# Nanobody substitutions at the surface of FliW

The binder covers a largely hydrophobic patch of β-strands and loops on the flagellar assembly protein FliW from Aquipuribacter, along with an exposed strand edge and nearby acidic side chains. It is a 115-residue nanobody (VHH), numbered sequentially rather than by an antibody scheme.

Target sequence: MSVMTEETTLTGGRAVQLVHPLPGLPGVTRYRLRGLDEAGVLFTLDSEEGEAVEVSLLLAAPWAFFPDYAPVLSDEDVDLLGLSRAEDALLFVVLTAGETAAGSTANLLAPVVVNQVDDRAVQVLLTGTELPVRAPLAAAA

Starting nanobody: EVQLVESGGGLVQAGESLRLSCAASGSTLGFLLMGWYRQPPGKQREGVAAILFDGSTVYAESVKGRFAISKANAKNTVYLQMNSLRPEDTAVYYCKVIVDQLGYWGQGTQVTVSS

In silico complex, binder last:
Amino acid sequence: MSVMTEETTLTGGRAVQLVHPLPGLPGVTRYRLRGLDEAGVLFTLDSEEGEAVEVSLLLAAPWAFFPDYAPVLSDEDVDLLGLSRAEDALLFVVLTAGETAAGSTANLLAPVVVNQVDDRAVQVLLTGTELPVRAPLAAAA
Amino acid sequence: EVQLVESGGGLVQAGESLRLSCAASGSTLGFLLMGWYRQPPGKQREGVAAILFDGSTVYAESVKGRFAISKANAKNTVYLQMNSLRPEDTAVYYCKVIVDQLGYWGQGTQVTVSS
């Protein structure tokens, strides 16, 4: 299934259930996805543990930075997500801080995909591609 | 470990201003997000304003034009200037930062706006 980047109109937060924990973050599968801007470009994905320290990721809709990004999901990932149609898939890339804020990057190899019908999510590893783990955000402008 | 120190809350009358500050320490990495959230009485915590890694700012619609977020990079300190305060701005205000896949929250500071 080829998934095209789409705008999403998340108003407020929605609870998201990861099918598997994120790598390096065992035991954490319940998150809340919140939009940060009206254009639907930036989001946070926050664990729902409710403590002073939590898992928090900054996510971007790829269309804003990488307009040609159109990953193809494997049949296995489509089945894990329970996707019936491509338009049910919301696509996000994880942002990572560099040594300075200007060096921030996006992980194009392992997007987070959400089934907007039932709020299941998977961090998909696009094995067999040459997509970068640390795509520069500044160069994408 | 990141430490956050918030200050500037208090009780004010409608139409008045307050300035919140949050000093972050304990990280050698750049912050992806530094910002402010609030929890009004009986409601869920909601975003107010943030400065992102590229220096851009985002605001909740209810505060645009009244609130201004700014950052002192050398001090890793973020400020929220709150002008034209209304009773509905009454909430506990929390500083939040994101670094290295972790979110850190301040302890919160009460802002109360009386009519």

Initially, CDR1 and CDR2 lie against nonpolar FliW residues including L36, L42, L58 and L95. CDR3 pairs with the backbone of FliW E54 and S56, while its K96 forms salt bridges with FliW D46 and E54.

All structures and effects on binding come from computation, not experiment. Substitutions are always in the nanobody, and each variant is compared with the reference, the best design up to that point.

## The hydrophobic patch and its borders

L52→W + Y104→M is predicted to diminish binding sharply. The tryptophan keeps the leucine's contact with FliW L42 and extends to L58 and L95, while binder F53 loses those same leucines and FliW L137. The larger ring appears to displace its neighbor. In CDR3, methionine gives up the tyrosine's contact with FliW V53, which may also contribute.

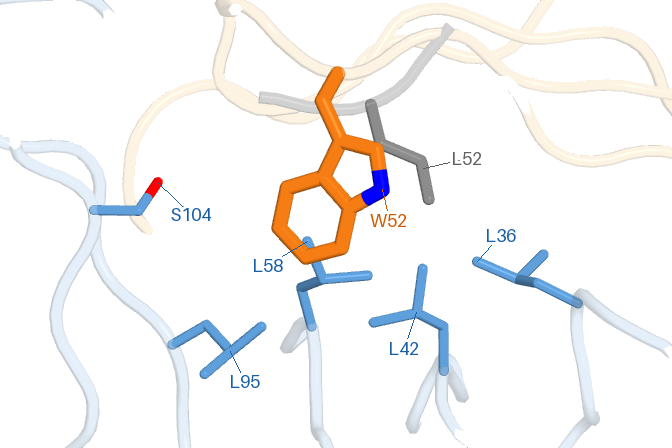
L52→W beside FliW L42, L58 and L95, with the old side chain gray, the new one orange and target residues blue. Each close-up shows one of several predicted models, with close polar atoms joined by dashes; the text goes by what most predictions agree on, which may be fewer bonds.

With L32→G + D54→N, computed binding goes up, and this variant becomes the reference. The CDR1 leucine rested against FliW L58, T96 and A97; glycine only grazes L58 and A97, but binder G30 gains a backbone hydrogen bond with A97. Removing the side chain may let the loops approach more closely. In CDR2, N54 brushes FliW L42 and A101, where aspartate had no stable contact, and binder E61 no longer sits near the like-charged FliW E38.

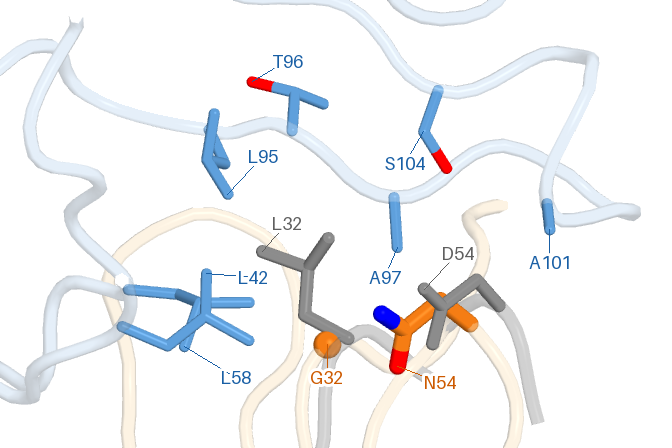
L32→G + D54→N near FliW L42, L58, A97 and A101.

Computed binding drops steeply for G32→Y + G103→Q. The complex cannot be modelled reliably, so the new contacts are unknown. Both substitutions add bulk where a glycine lay close to FliW, one beside L58 and A97 and the other hydrogen-bonded to the E54 backbone.

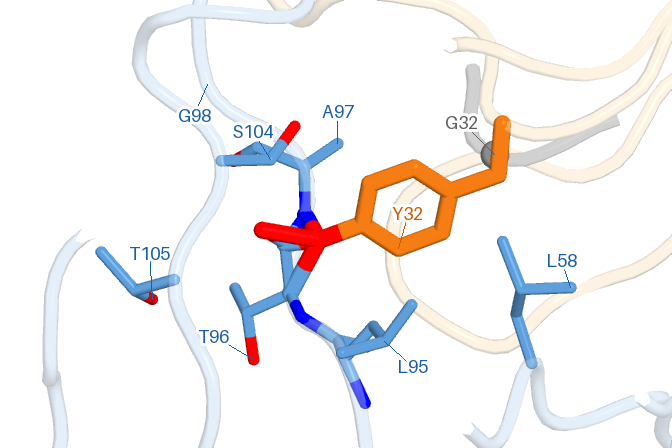
G32→Y near FliW L58, L95 and A97.

N54→F + V58→D is predicted to diminish binding greatly. Phenylalanine rests against FliW L42, which asparagine only brushed, but the bond from binder G30 to FliW A97 disappears. Binder V58 touched FliW L10 and L36, whereas aspartate keeps only L36. A charge against this leucine, near the acidic FliW D37 and E38, is plausibly unfavorable.

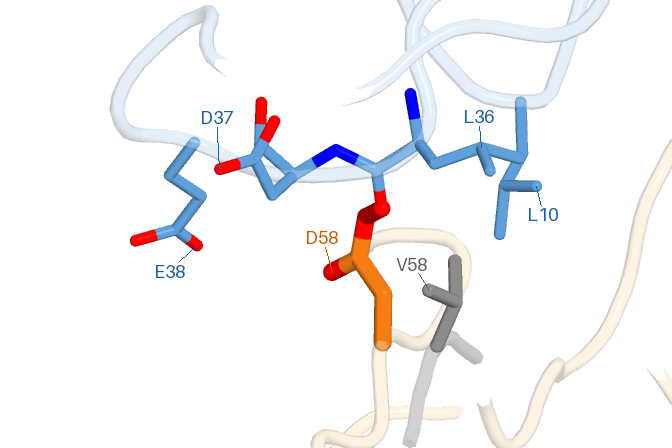
V58→D among FliW L10, L36, D37 and E38.

For G32→F + K96→R, computed binding goes far down, and no dependable binding arrangement emerges. Arginine retains the charge but may not reproduce the lysine's salt bridges to FliW D46 and E54 or its hydrogen bond to S56. However, both variants with a ring at binder position 32 lack a reliable model, so crowding there could be sufficient.

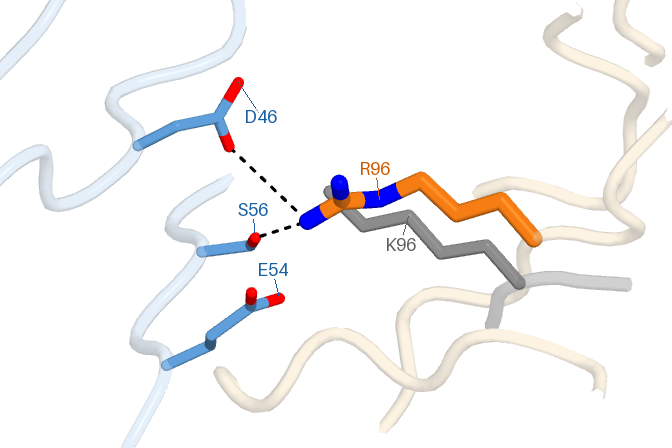
K96→R beside FliW D46, E54 and S56.

L52→Y + V58→L sends computed binding sharply down. Both CDR2 positions keep their FliW partners, L36 and L42 for position 52 and L10 and L36 for position 58. The contacts do not explain the loss, although the larger side chains may fit less comfortably.

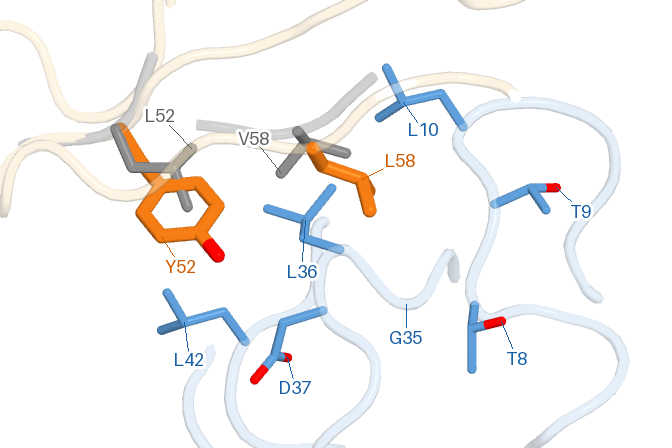
L52→Y + V58→L near FliW L10, L36 and L42.

## The strand edge and the flanking loops

S56→D + L102→V is predicted to diminish binding. In CDR3, valine touches FliW V53 as leucine did, while in CDR2 the aspartate loses the serine's faint contact with FliW L42. The nanobody shifts, giving up contacts with FliW L10 and A97 and bringing its E61 back near FliW E38. Added negative charge may suit this acidic target poorly.

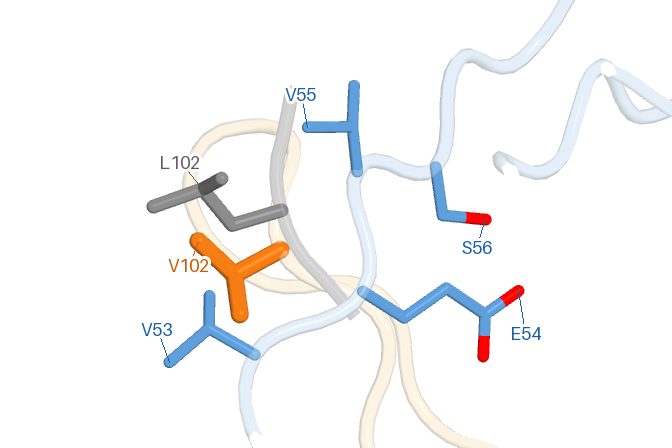
L102→V beside FliW V53, E54 and V55.

Computed binding also goes down with G30→D + F53→H. Binder F53 sat among FliW L58, L95, A101, S104 and L137. The more polar histidine keeps A101 but turns to A97 and the backbone of G98 and T100, and the nanobody shifts. D30 loses the glycine's bond to FliW A97. The new hydrogen bonds probably do not repay the lost hydrophobic burial.

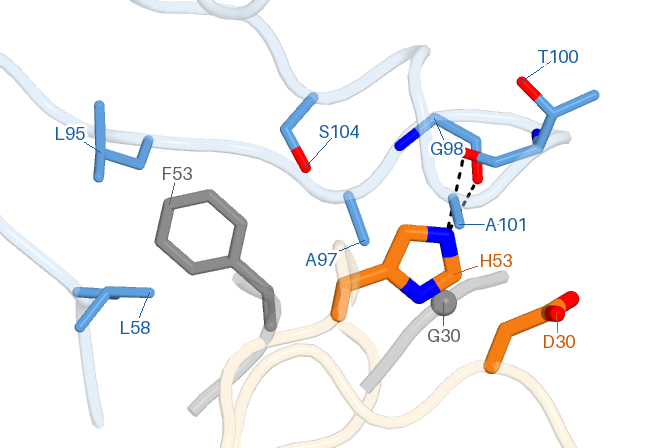
G30→D + F53→H near FliW L58, L95, A97 and G98.

L29→G + F31→Y + Q101→G is predicted to boost binding, and all three substitutions pass into the reference. In CDR1, position 29 remains without a stable contact and position 31 still grazes FliW A97. In CDR3, G101 keeps the backbone bond to FliW S56 but loses the glutamine's contact with L57. These contacts leave the gain unexplained.

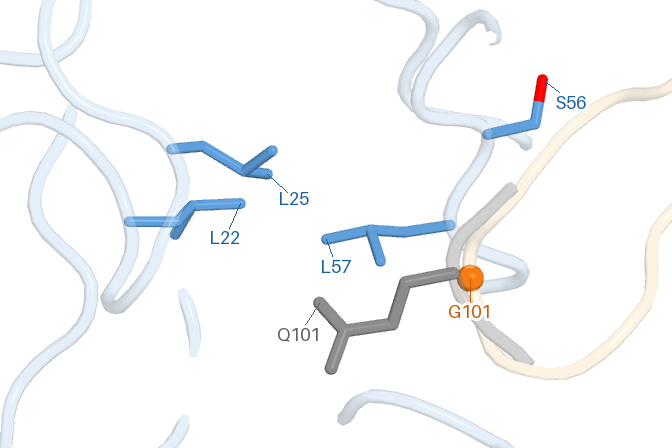
Q101→G beside FliW S56 and L57.

With G30→A + L33→F, computed binding goes up, making this the new reference. Binder L33 reached only FliW L36, whereas the phenylalanine also reaches L10 and T44. A30 trades the glycine's backbone bond for packing against FliW A97 and G98. Binder G47 gains a hydrogen bond to FliW T11, and binder A50 meets FliW L10. Fuller coverage of nonpolar surface is a likely explanation.

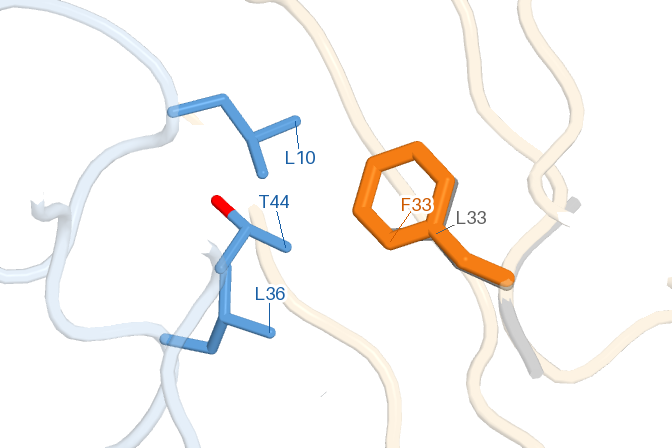
L33→F among FliW L10, L36 and T44.

I98→S + G101→I lowers computed binding. Binder I98 lay against FliW S56, which the smaller serine hardly reaches. I101 preserves the backbone bond to FliW S56 and adds contact with L57. Lost packing at position 98 may be responsible, though the earlier gain on removing Q101 also suggests that reaching L57 offers little.

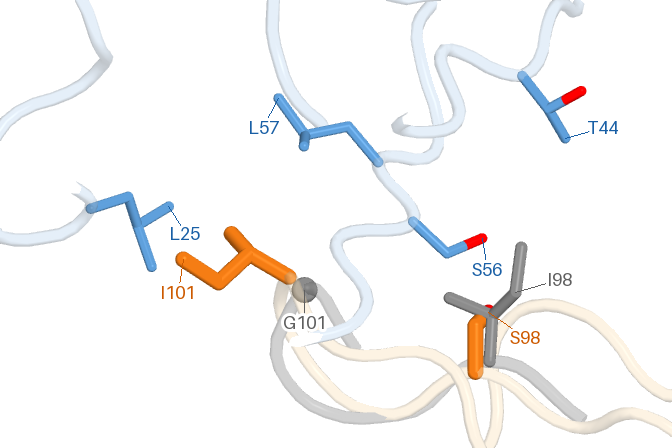
I98→S + G101→I near FliW S56 and L57.

## The CDR1 and CDR2 contact surface

G32→L + Y104→V is predicted to diminish binding. The restored leucine contacts FliW L58, L95, T96 and A97, but binder A30 moves from FliW A97 and G98 to T100, and the bond to FliW T11 is lost. V104 lacks the tyrosine's light contact with FliW V53. Consistent with the other variants at position 32, a bulky side chain seems to hinder the seating of CDR1.

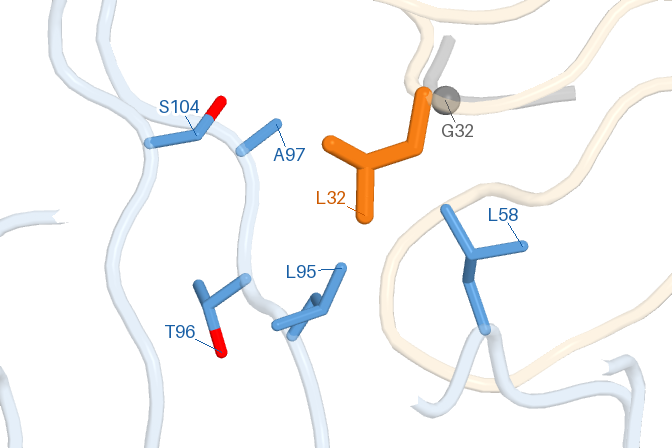
G32→L near FliW L58, L95, T96 and A97.

Computed binding falls a long way with A50→T + N54→L. Threonine only skims FliW L10, which alanine pressed against, and binder F33 and G47 lose their hold on FliW L10 and T11. The branched side chain may push this loop away. Binder L54 gains firmer contact with FliW A101 and reaches F65, but, as with phenylalanine there, added hydrophobic contact brings no net benefit in this pairing.

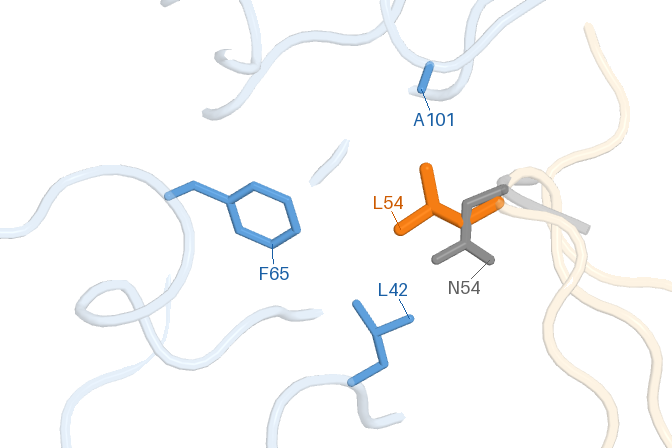
N54→L near FliW L42, F65 and A101.

## The CDR3 strand pairing and the aromatic contacts

F53→Y + G101→H + G103→D is predicted to diminish binding severely. Tyrosine retains the phenylalanine's partners, and both CDR3 backbone bonds persist. D103 adds a hydrogen bond to FliW S56 but places its charge beside FliW E54. Binder K96 loses its salt bridge with FliW D46, and binder F33 loses FliW L36 and T44. Repulsion and crowding are plausible causes, as is burial of the tyrosine hydroxyl.

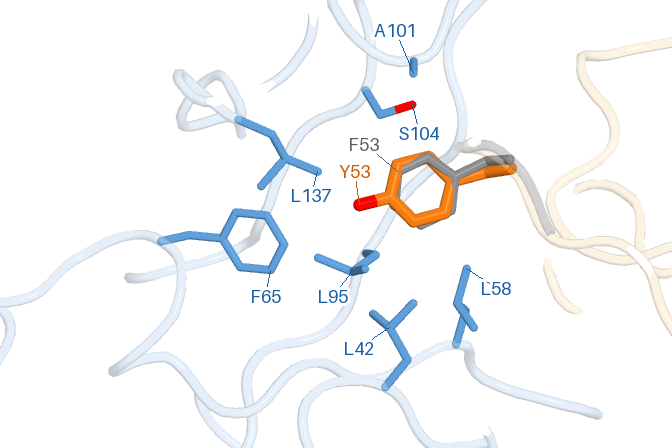
F53→Y among FliW L42, L58, L95 and L137.

F33→M + G101→I + G103→H takes computed binding steeply down. Methionine holds none of the ring's contacts with FliW L10, L36 and T44. I101 keeps its backbone bond and reaches FliW L25 and L57. H103 hydrogen-bonds to FliW E54 and S56, but the glycine's backbone pairing disappears, as does the salt bridge from binder K96 to FliW E54. Any side chain at position 103 may intrude on this polar network.

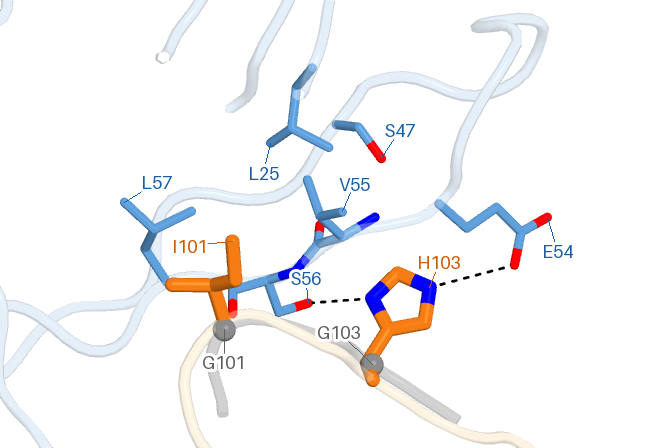
G101→I + G103→H along FliW E54, V55, S56 and L57.

## What FliW favors in a binder

The best design carries L29→G + G30→A + F31→Y + L32→G + L33→F + D54→N + Q101→G. Its computed binding is far above that of the starting nanobody, and its interface is modelled with confidence.

Final nanobody: EVQLVESGGGLVQAGESLRLSCAASGSTGAYGFMGWYRQPPGKQREGVAAILFNGSTVYAESVKGRFAISKANAKNTVYLQMNSLRPEDTAVYYCKVIVDGLGYWGQGTQVTVSS

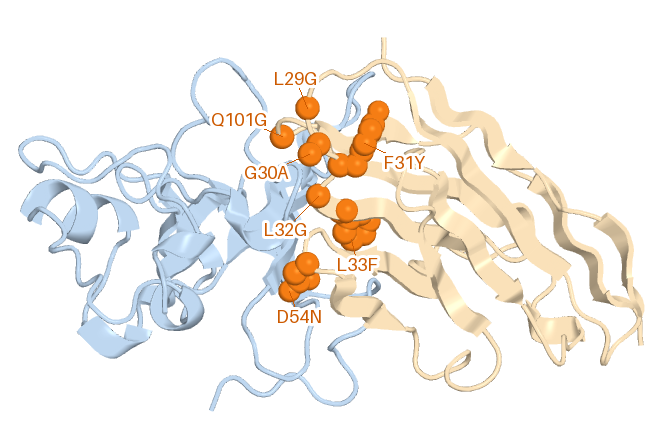
The final complex, with FliW pale blue, the nanobody pale orange and side chains that differ from the start as orange spheres.

Because substitutions were always combined, individual preferences are inferences. The predictions favor phenylalanine at binder position 53, against FliW L58, L95 and L137, and at position 33, against FliW L10, L36 and T44. Binder A50, L52 and V58 complete the hydrophobic face at their original sizes, while small residues at 30 and 32 suit the FliW loop around A97.

Along the strand edge, they favor glycines at binder positions 101 and 103 for backbone pairing with FliW S56 and E54, with binder I98 supplying packing and binder K96 bridging FliW D46 and E54.

They disfavor bulk at binder positions 32, 52 and 103, large hydrophobic residues at 54, more polar rings at 53, and added acidic side chains facing this already acidic target.